# Side-chain changes in a minibinder for a CDI immunity protein

The target is a CDI immunity protein domain-containing protein from Bacillaceae.

Target sequence: MLIDKQPVIQDFFSFLKSDLLYVLECLSRGEPWQDHMMGYELPEHSEEIEFKEGIMIFINTASYKEIIMNSSDFYGCLKEICMEFVGENQEQKIQVYVLMDKIKTVLNL

Starting binder: SIAELEAEVIFLRIEFGKVQLARYIYQLQRRFIDAQGNTGEGQVESNALQAKKDALTPIERAVRAEIREASRRLEAAQ

Here is the predicted structure of the unmutated complex.
């Protein structure tokens, strides 16, 4: 559950909600994404060998923080935020579920 | 010195933030143009913004690597 994750992970997924549909589109195409303070890179986007083992997320706010998440944990956290978003935005339920299915394939889950 | 390393990390974080912001502005401009529908002129402008974003990627990665290195040196110096 997201509440049990490290603070950087909790913050990343909390902030992601503000532009969730756009981020889901990027993920569904296997593309990196970032805004003015945070982002992610999929394994194929990283040049560092140690970062090719998972999804790198980073936040640059009061301090710079980064962590590598395995795909299953990333998807689980993403799903939790997506379910919360759908609860607040019922008209976008089908769009979110279609994108989540595509993302599952992109992440080989 | 520890103070010099701390200042270096802060400077690098600020430089990274400037690159993040520049890239995000290009992304938002591109999203606005693409939402208008694809025309010949709109597509040319969208492609130019994508090229500007792409040019920032190696700079962004280089600054991130410098932050990692400076942070490691600071940790070692305690």
């Amino acid at each position: 559950m997201l509440i049990d994750k490290q603070p950087v992970i909790q913050d990343f997924f909390s902030f992601l909600k503000s532009d969730l549909l756009y981020v889901l589109e990027c993920l569904s195409r296997g593309e990196p994404w970032q805004d003015h303070m945070m982002g992610y890179e999929l394994p194929e986007h990283s040049e560092e060998i140690e970062f090719k083992e998972g999804i790198m997320i980073f936040i640059n706010t009061a301090s710079y923080k980064e962590i590598i998440m395995n795909s299953s944990d990333f998807y689980g956290c993403l799903k939790e935020i997506c379910m919360e978003f759908v609860g607040e935005n019922q008209e976008q339920k089908i769009q979110v579920y279609v994108l989540m299915d595509k993302i599952k394939t992109v992440l080989n889950l | 010195s520890i103070a010099e390393l701390e200042a270096e990390v802060i400077f690098l974080r600020i430089e990274f933030g400037k690159v993040q912001l520049a890239r995000y502005i290009y992304q938002l401009q591109r999203r606005f143009i693409d939402a208008q529908g694809n025309t010949g002129e709109g597509q040319v402008e969208s492609n130019a913004l994508q090229a500007k974003k792409d040019a920032l990627t190696p700079i962004e990665r280089a600054v991130r690597a410098e932050i990692r290195e400076a942070s490691r040196r600071l940790e070692a110096a305690q």

All structures and outcomes described here are computed predictions, unverified by measurement.

## 1. A22M/K52Q/A55R

The binder's Ala22, on helix 1, and Lys52 and Ala55, on helix 2, have no lasting target contact. Which binds more strongly, A22M/K52Q/A55R or the starting design?

Result: Neither; they look equivalent in the prediction, so the start remains the running best. The replacements also find no steady partner, which probably explains the tie.

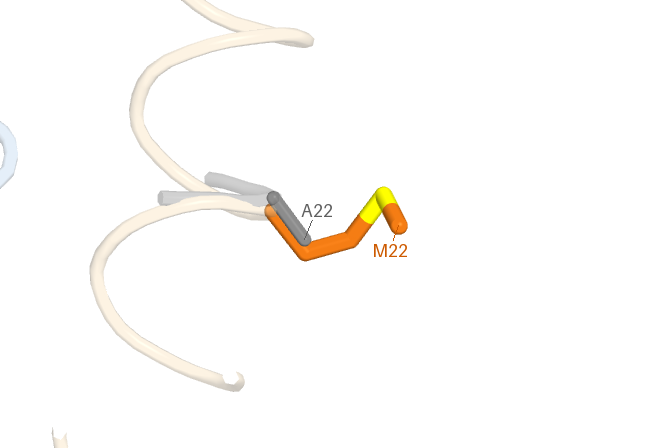
A22M, with no target residue near enough to draw; close-ups show old side chains in gray, new ones in orange and target residues in blue. Here and below, any dashes link polar atoms that lie close in one sampled model; the description keeps to bonds found in a majority of the models.

## 2. R61H

Binder Arg61, on helix 2, forms salt bridges with target Glu41 and Glu47 and hydrogen-bonds to the His45 backbone. True or false: R61H weakens binding?

Result: False; predicted binding becomes much stronger, and R61H is carried forward. His61 rests against target Glu41 and hydrogen-bonds to it. A compact side chain may fit better here, but the contacts alone do not explain the gain.

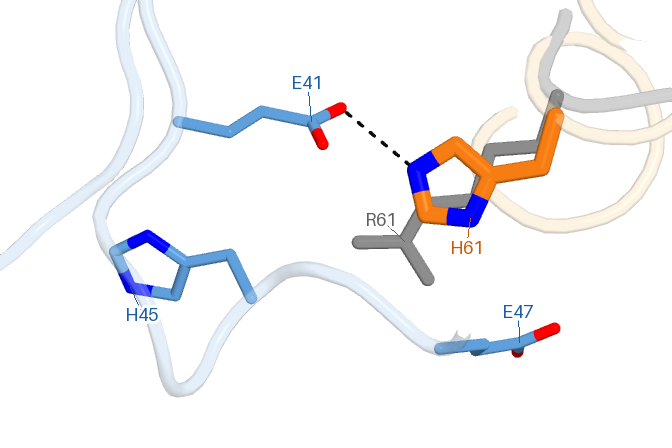
R61H beside target Glu41, His45 and Glu47.

## 3. R13K

On helix 1, binder Arg13 hydrogen-bonds with target Asn60 and the backbone of Thr61 and Ala62, and lies against Ala62, Ser63 and Tyr64. Does R13K gain or lose affinity?

Result: It loses a great deal of predicted affinity, so Arg13 stays. Lys13 keeps the bond to target Thr61 but not those to Asn60 and Ala62. Its amine probably cannot replace arginine's broad, flat guanidinium group along this loop.

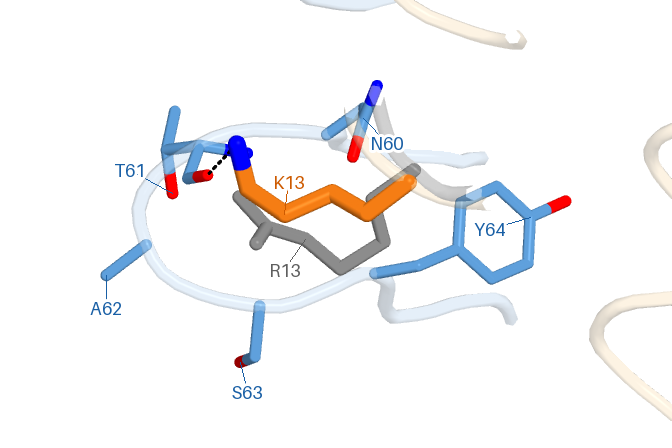
R13K with target residues Asn60 through Tyr64.

## 4. F16H/R31H/R68W

Binder Phe16 sits against target Phe58, Asn60 and Tyr64. Binder Arg31 pairs with target Asp19 and touches Tyr22, while binder Arg68 pairs with target Glu48 and Glu66 and touches Phe51. Does F16H/R31H/R68W improve affinity?

Result: No, predicted affinity is far poorer, and the changes are dropped. The variant cannot be placed reliably on the target. Losing salt bridges and hydrophobic packing together is a plausible cause.

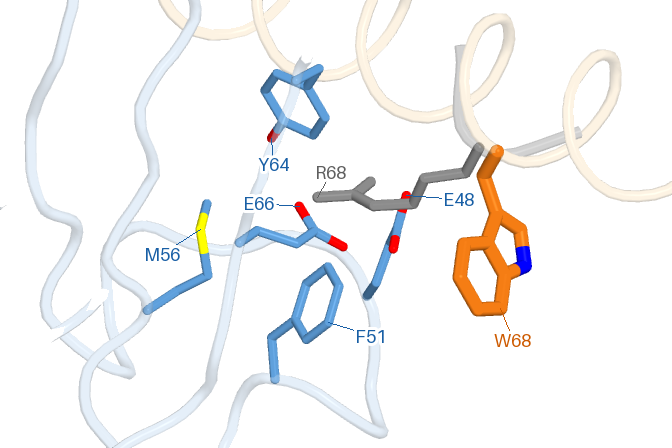
R68W, laid onto the earlier design's pose, near target Glu48, Phe51 and Glu66.

## 5. Y24S

Binder Tyr24, on helix 1, leans on the target's loop residues Asp35 and His36. Does Y24S cost any binding?

Result: Yes, the predicted loss is large, so Tyr24 stays. Ser24 still touches target Asp35 but no longer His36, suggesting that serine is too small to cover the surface the ring spans.

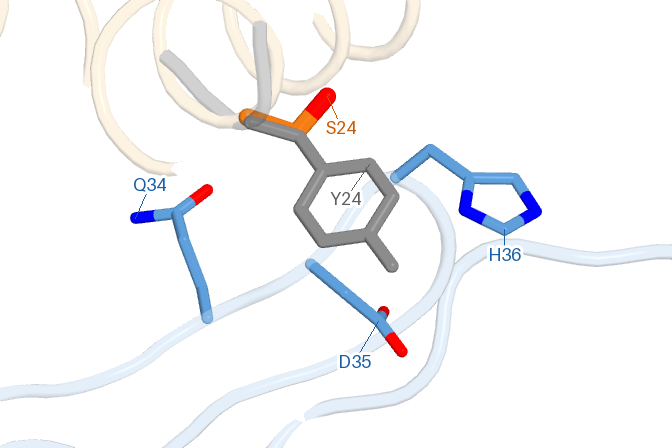
Y24S beside target Gln34, Asp35 and His36.

## 6. Q20L

Binder Gln20, on helix 1, touches target His36 and Met37 and hydrogen-bonds to Asn60 and the Met37 backbone. Would you expect Q20L to destabilise the complex?

Result: No, the complex is predicted to be greatly stabilised, and Q20L joins the running best. Leu20 still touches target His36 and Met37, adds Phe58 and makes a backbone hydrogen bond with Gln34. Nearby, binder Leu21 now meets target His36. This partly nonpolar site seems to reward hydrophobic packing over glutamine's hydrogen bonds.

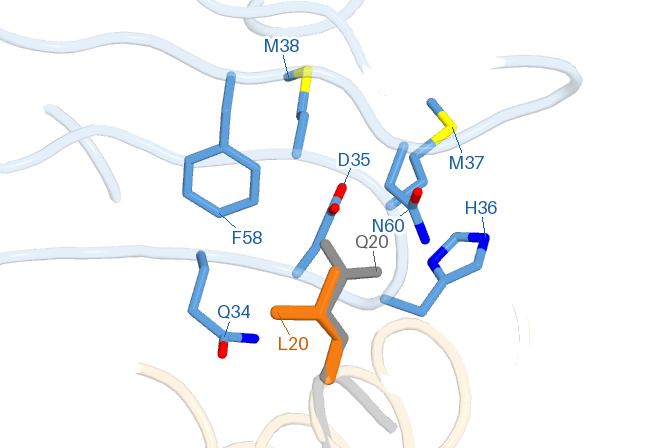
Q20L among target Gln34, His36, Met37, Phe58 and Asn60.

## 7. R13K/F16Y/L20F

Binder Arg13 holds the target loop around Ala62, while binder Phe16 and Leu20 both touch target Phe58. Which binds more strongly, R13K/F16Y/L20F or the running best?

Result: The running best, by a wide predicted margin. The variant has no dependable modelled arrangement. R13K is already harmful alone, and the larger side chains at 16 and 20 may add crowding.

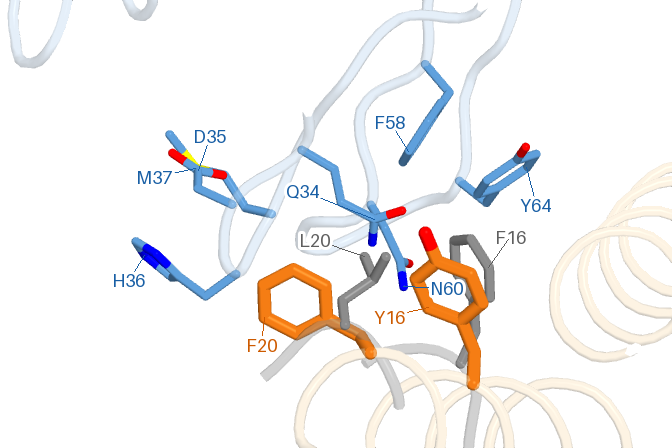
L20F and F16Y with target His36, Met37, Phe58 and Tyr64.

## 8. G17S/R31K/A65L

Binder Gly17 grazes target His36 and Asn60, binder Arg31 engages target Asp19 and Tyr22, and binder Ala65 brushes target Glu48. True or false: G17S/R31K/A65L weakens binding?

Result: True; predicted binding is much weaker, and the variant is set aside. Ser17 hydrogen-bonds to target Asn60, while the binder's Lys31 keeps arginine's partners and its Leu65 has none. These contacts do not explain the drop, and no change can be singled out.

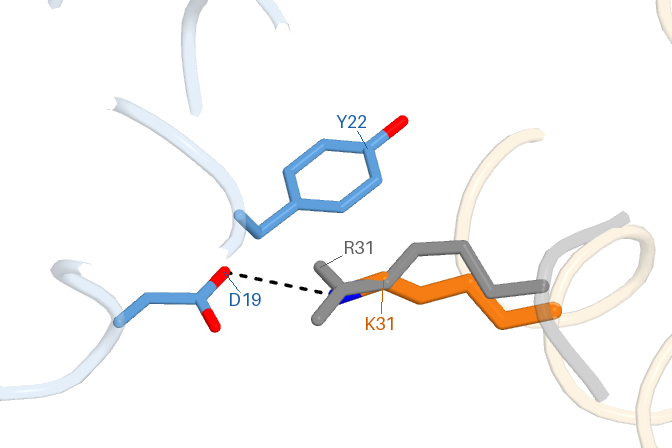
R31K beside target Asp19 and Tyr22.

## 9. F16H/L20V/R68I

Binder Phe16 and Leu20 cover the patch around target Phe58, and binder Arg68 contacts target Phe51 and Glu66. Does F16H/L20V/R68I gain or lose affinity?

Result: It loses heavily in the prediction and is discarded. Its position on the target is uncertain, but reduced hydrophobic bulk at 16 and 20 and the missing charge at 68 could all contribute.

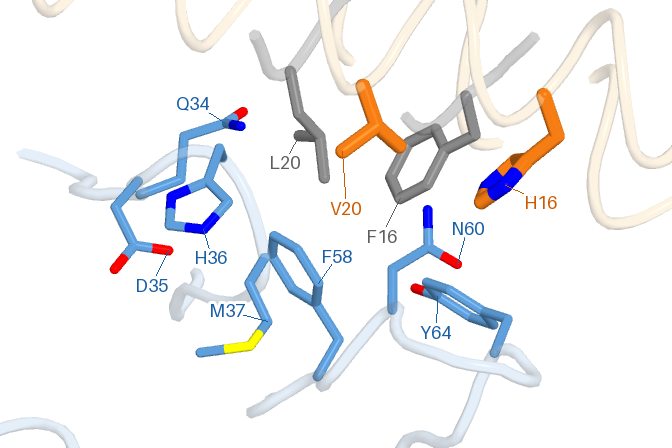
L20V and F16H with target His36, Met37, Phe58 and Tyr64.

## 10. Y24F/R31F/R64E

Binder Tyr24 touches target Asp35 and His36, and binder Arg31 pairs with target Asp19. Binder Arg64 pairs with target Glu41 and lies across Met56, Phe58 and Tyr64. Does Y24F/R31F/R64E give better affinity?

Result: No, computed affinity is far poorer, and the running best stands. No trustworthy binding geometry emerges. Removing the arginines' salt bridges, and placing a negative charge near target Glu41, may be responsible.

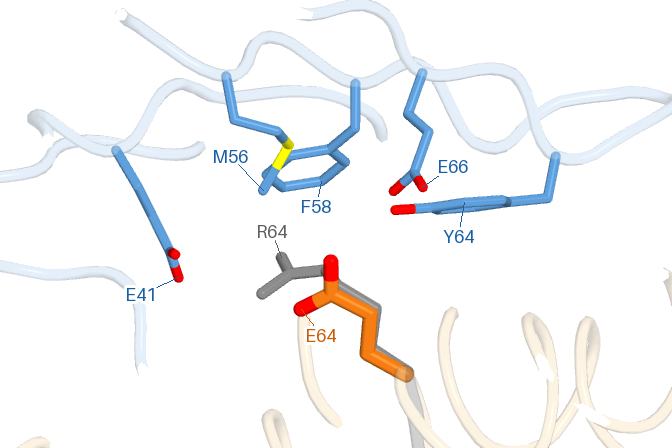
R64E, laid onto the earlier design's pose, near target Glu41, Met56, Phe58 and Tyr64.

## 11. L20A

Binder Leu20 nestles against target His36, Met37 and Phe58. Does L20A cost anything in binding?

Result: Yes, predicted binding falls sharply, so Leu20 stays. Ala20 packs only against target His36. Together with round 6, this suggests that the site needs a side chain both nonpolar and long enough to fill it.

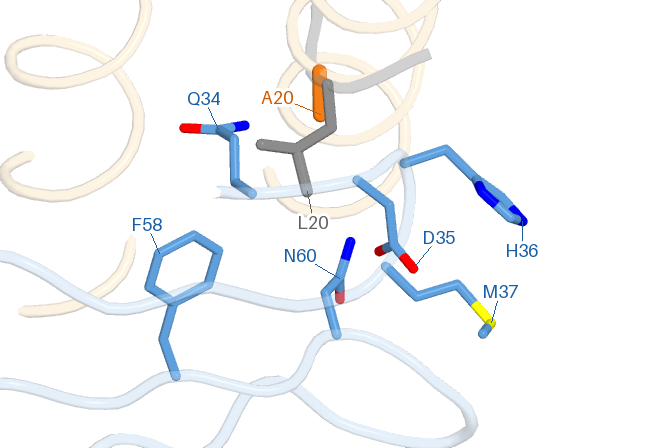
L20A facing target His36, Met37 and Phe58.

## 12. R68Q

On helix 2, binder Arg68 rests on target Phe51 and forms a salt bridge with Glu66. Would you expect R68Q to destabilise the complex?

Result: Yes, the modelled complex is less stable, and Arg68 is kept. Gln68 touches and hydrogen-bonds to target Glu66 but misses Phe51. The shorter, neutral amide probably replaces only part of arginine's contribution.

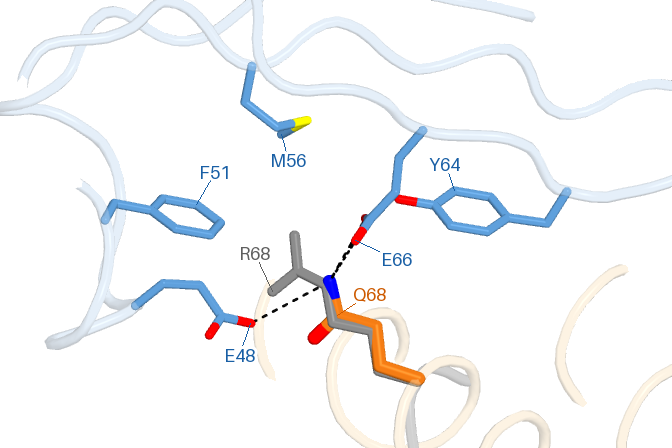
R68Q near target Glu48, Phe51 and Glu66.

## 13. S71I

Binder Ser71, late in helix 2, makes no consistent target contact. Which binds more strongly, S71I or the running best?

Result: Neither; predicted binding is about equal, so Ser71 remains. Ile71 does reach target Tyr64, but extra packing at this edge of the interface appears to add little.

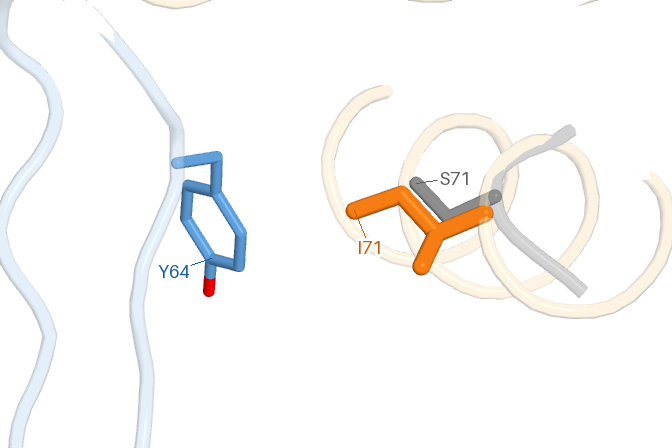
S71I beside target Tyr64.

## 14. I10E/E60M/I67L

Binder Ile10 has no regular target partner, binder Glu60 sits near the like-charged target Glu41, and binder Ile67 touches target Tyr64. True or false: I10E/E60M/I67L weakens binding?

Result: False; predicted binding is stronger, and all three changes are carried forward. Glu10 skims target Ala62, Met60 lightly touches target Gln34 and Glu41, and Leu67 stays against target Tyr64. Relief of charge repulsion is a plausible reason, though this round does not isolate it.

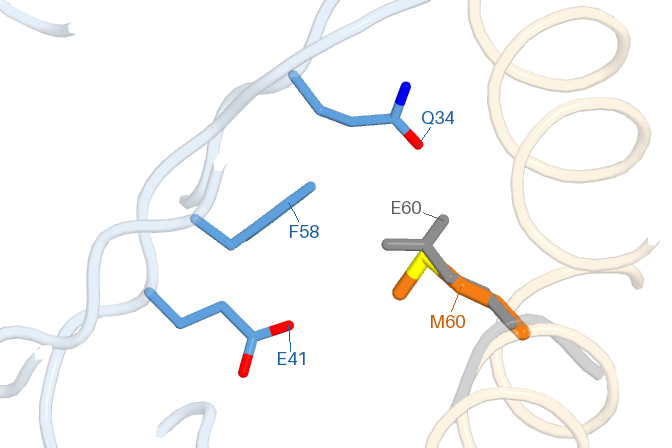
E60M near target Gln34, Glu41 and Phe58.

## 15. L21H/Y24I/M60H

Binder Leu21 and Tyr24 both press on target His36, while binder Met60 brushes target Gln34 and Glu41. Does L21H/Y24I/M60H gain or lose affinity?

Result: It loses much predicted affinity and is not kept. In the binder, His21 has no steady partner, His60 makes only glancing contact, and Ile24 touches just target Asp35. Lost packing around target His36 may be the cause, echoing round 5.

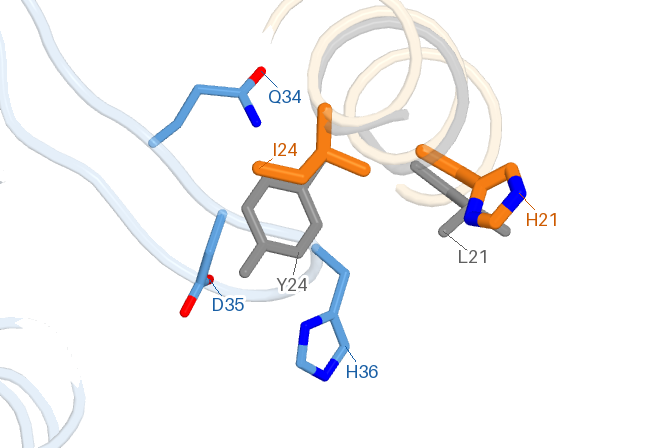
Y24I and L21H beside target Gln34, Asp35 and His36.

## 16. R13W

Binder Arg13 hydrogen-bonds with target Asn60, Thr61 and Ala62 and rests on Ala62 and Ser63. Does R13W give better affinity?

Result: No, predicted affinity is far poorer, and Arg13 stays. Trp13 still contacts the loop but, like lysine, loses the hydrogen bond to the target's Ala62 backbone. Arginine's arrangement of hydrogen-bond donors may matter more than charge or bulk alone.

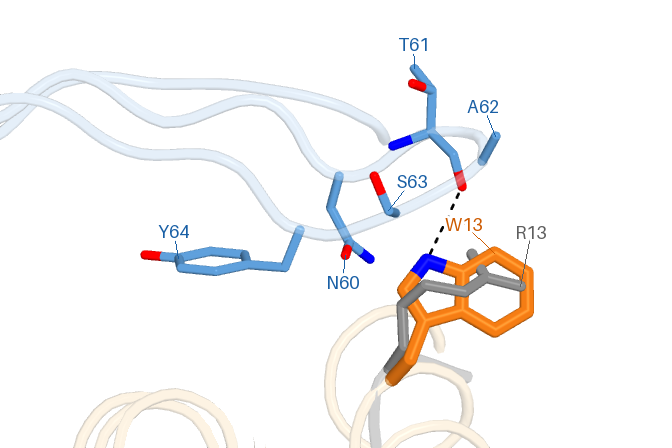
R13W with target residues Asn60 through Tyr64.

## What this target wants from a binder

The best design overall comes from round 14 and carries I10E/Q20L/E60M/R61H/I67L. It is predicted to bind far more strongly than the start, with a confidently modelled interface.

Final binder: SIAELEAEVEFLRIEFGKVLLARYIYQLQRRFIDAQGNTGEGQVESNALQAKKDALTPIMHAVRAELREASRRLEAAQ

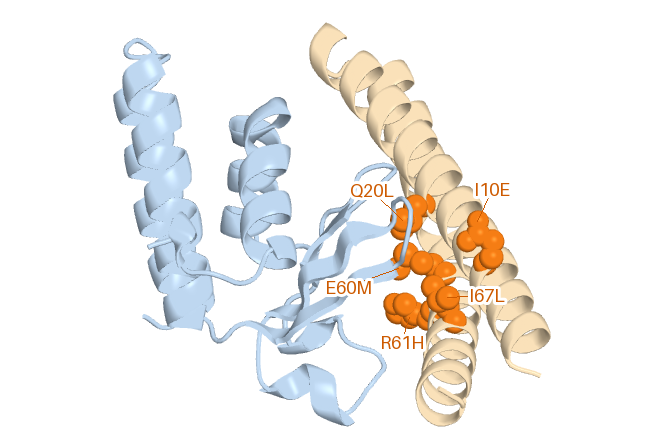
The final complex, with the target pale blue, the binder pale orange and side chains that differ from the start as orange spheres.

On binder helix 1, the predictions favor arginine at 13 to hydrogen-bond along the target's Thr61–Ala62 backbone, leucine at 20 to fill the site between target His36, Met37 and Phe58, and tyrosine at 24 to cover target Asp35 and His36. On helix 2, they prefer histidine to arginine at 61, and arginine to glutamine at 68, opposite target Phe51 and Glu66. Single changes support each of these choices.

Evidence from combined changes is less direct. It favors keeping binder Phe16 on the target's aromatic patch, binder Leu21 against target His36, and binder Arg31 and Arg64 opposite target Asp19 and Glu41.

The predictions argue against small side chains at binder positions 20 and 24, lysine or tryptophan at 13, and probably acidic residues at 60 or 64, close to target Glu41.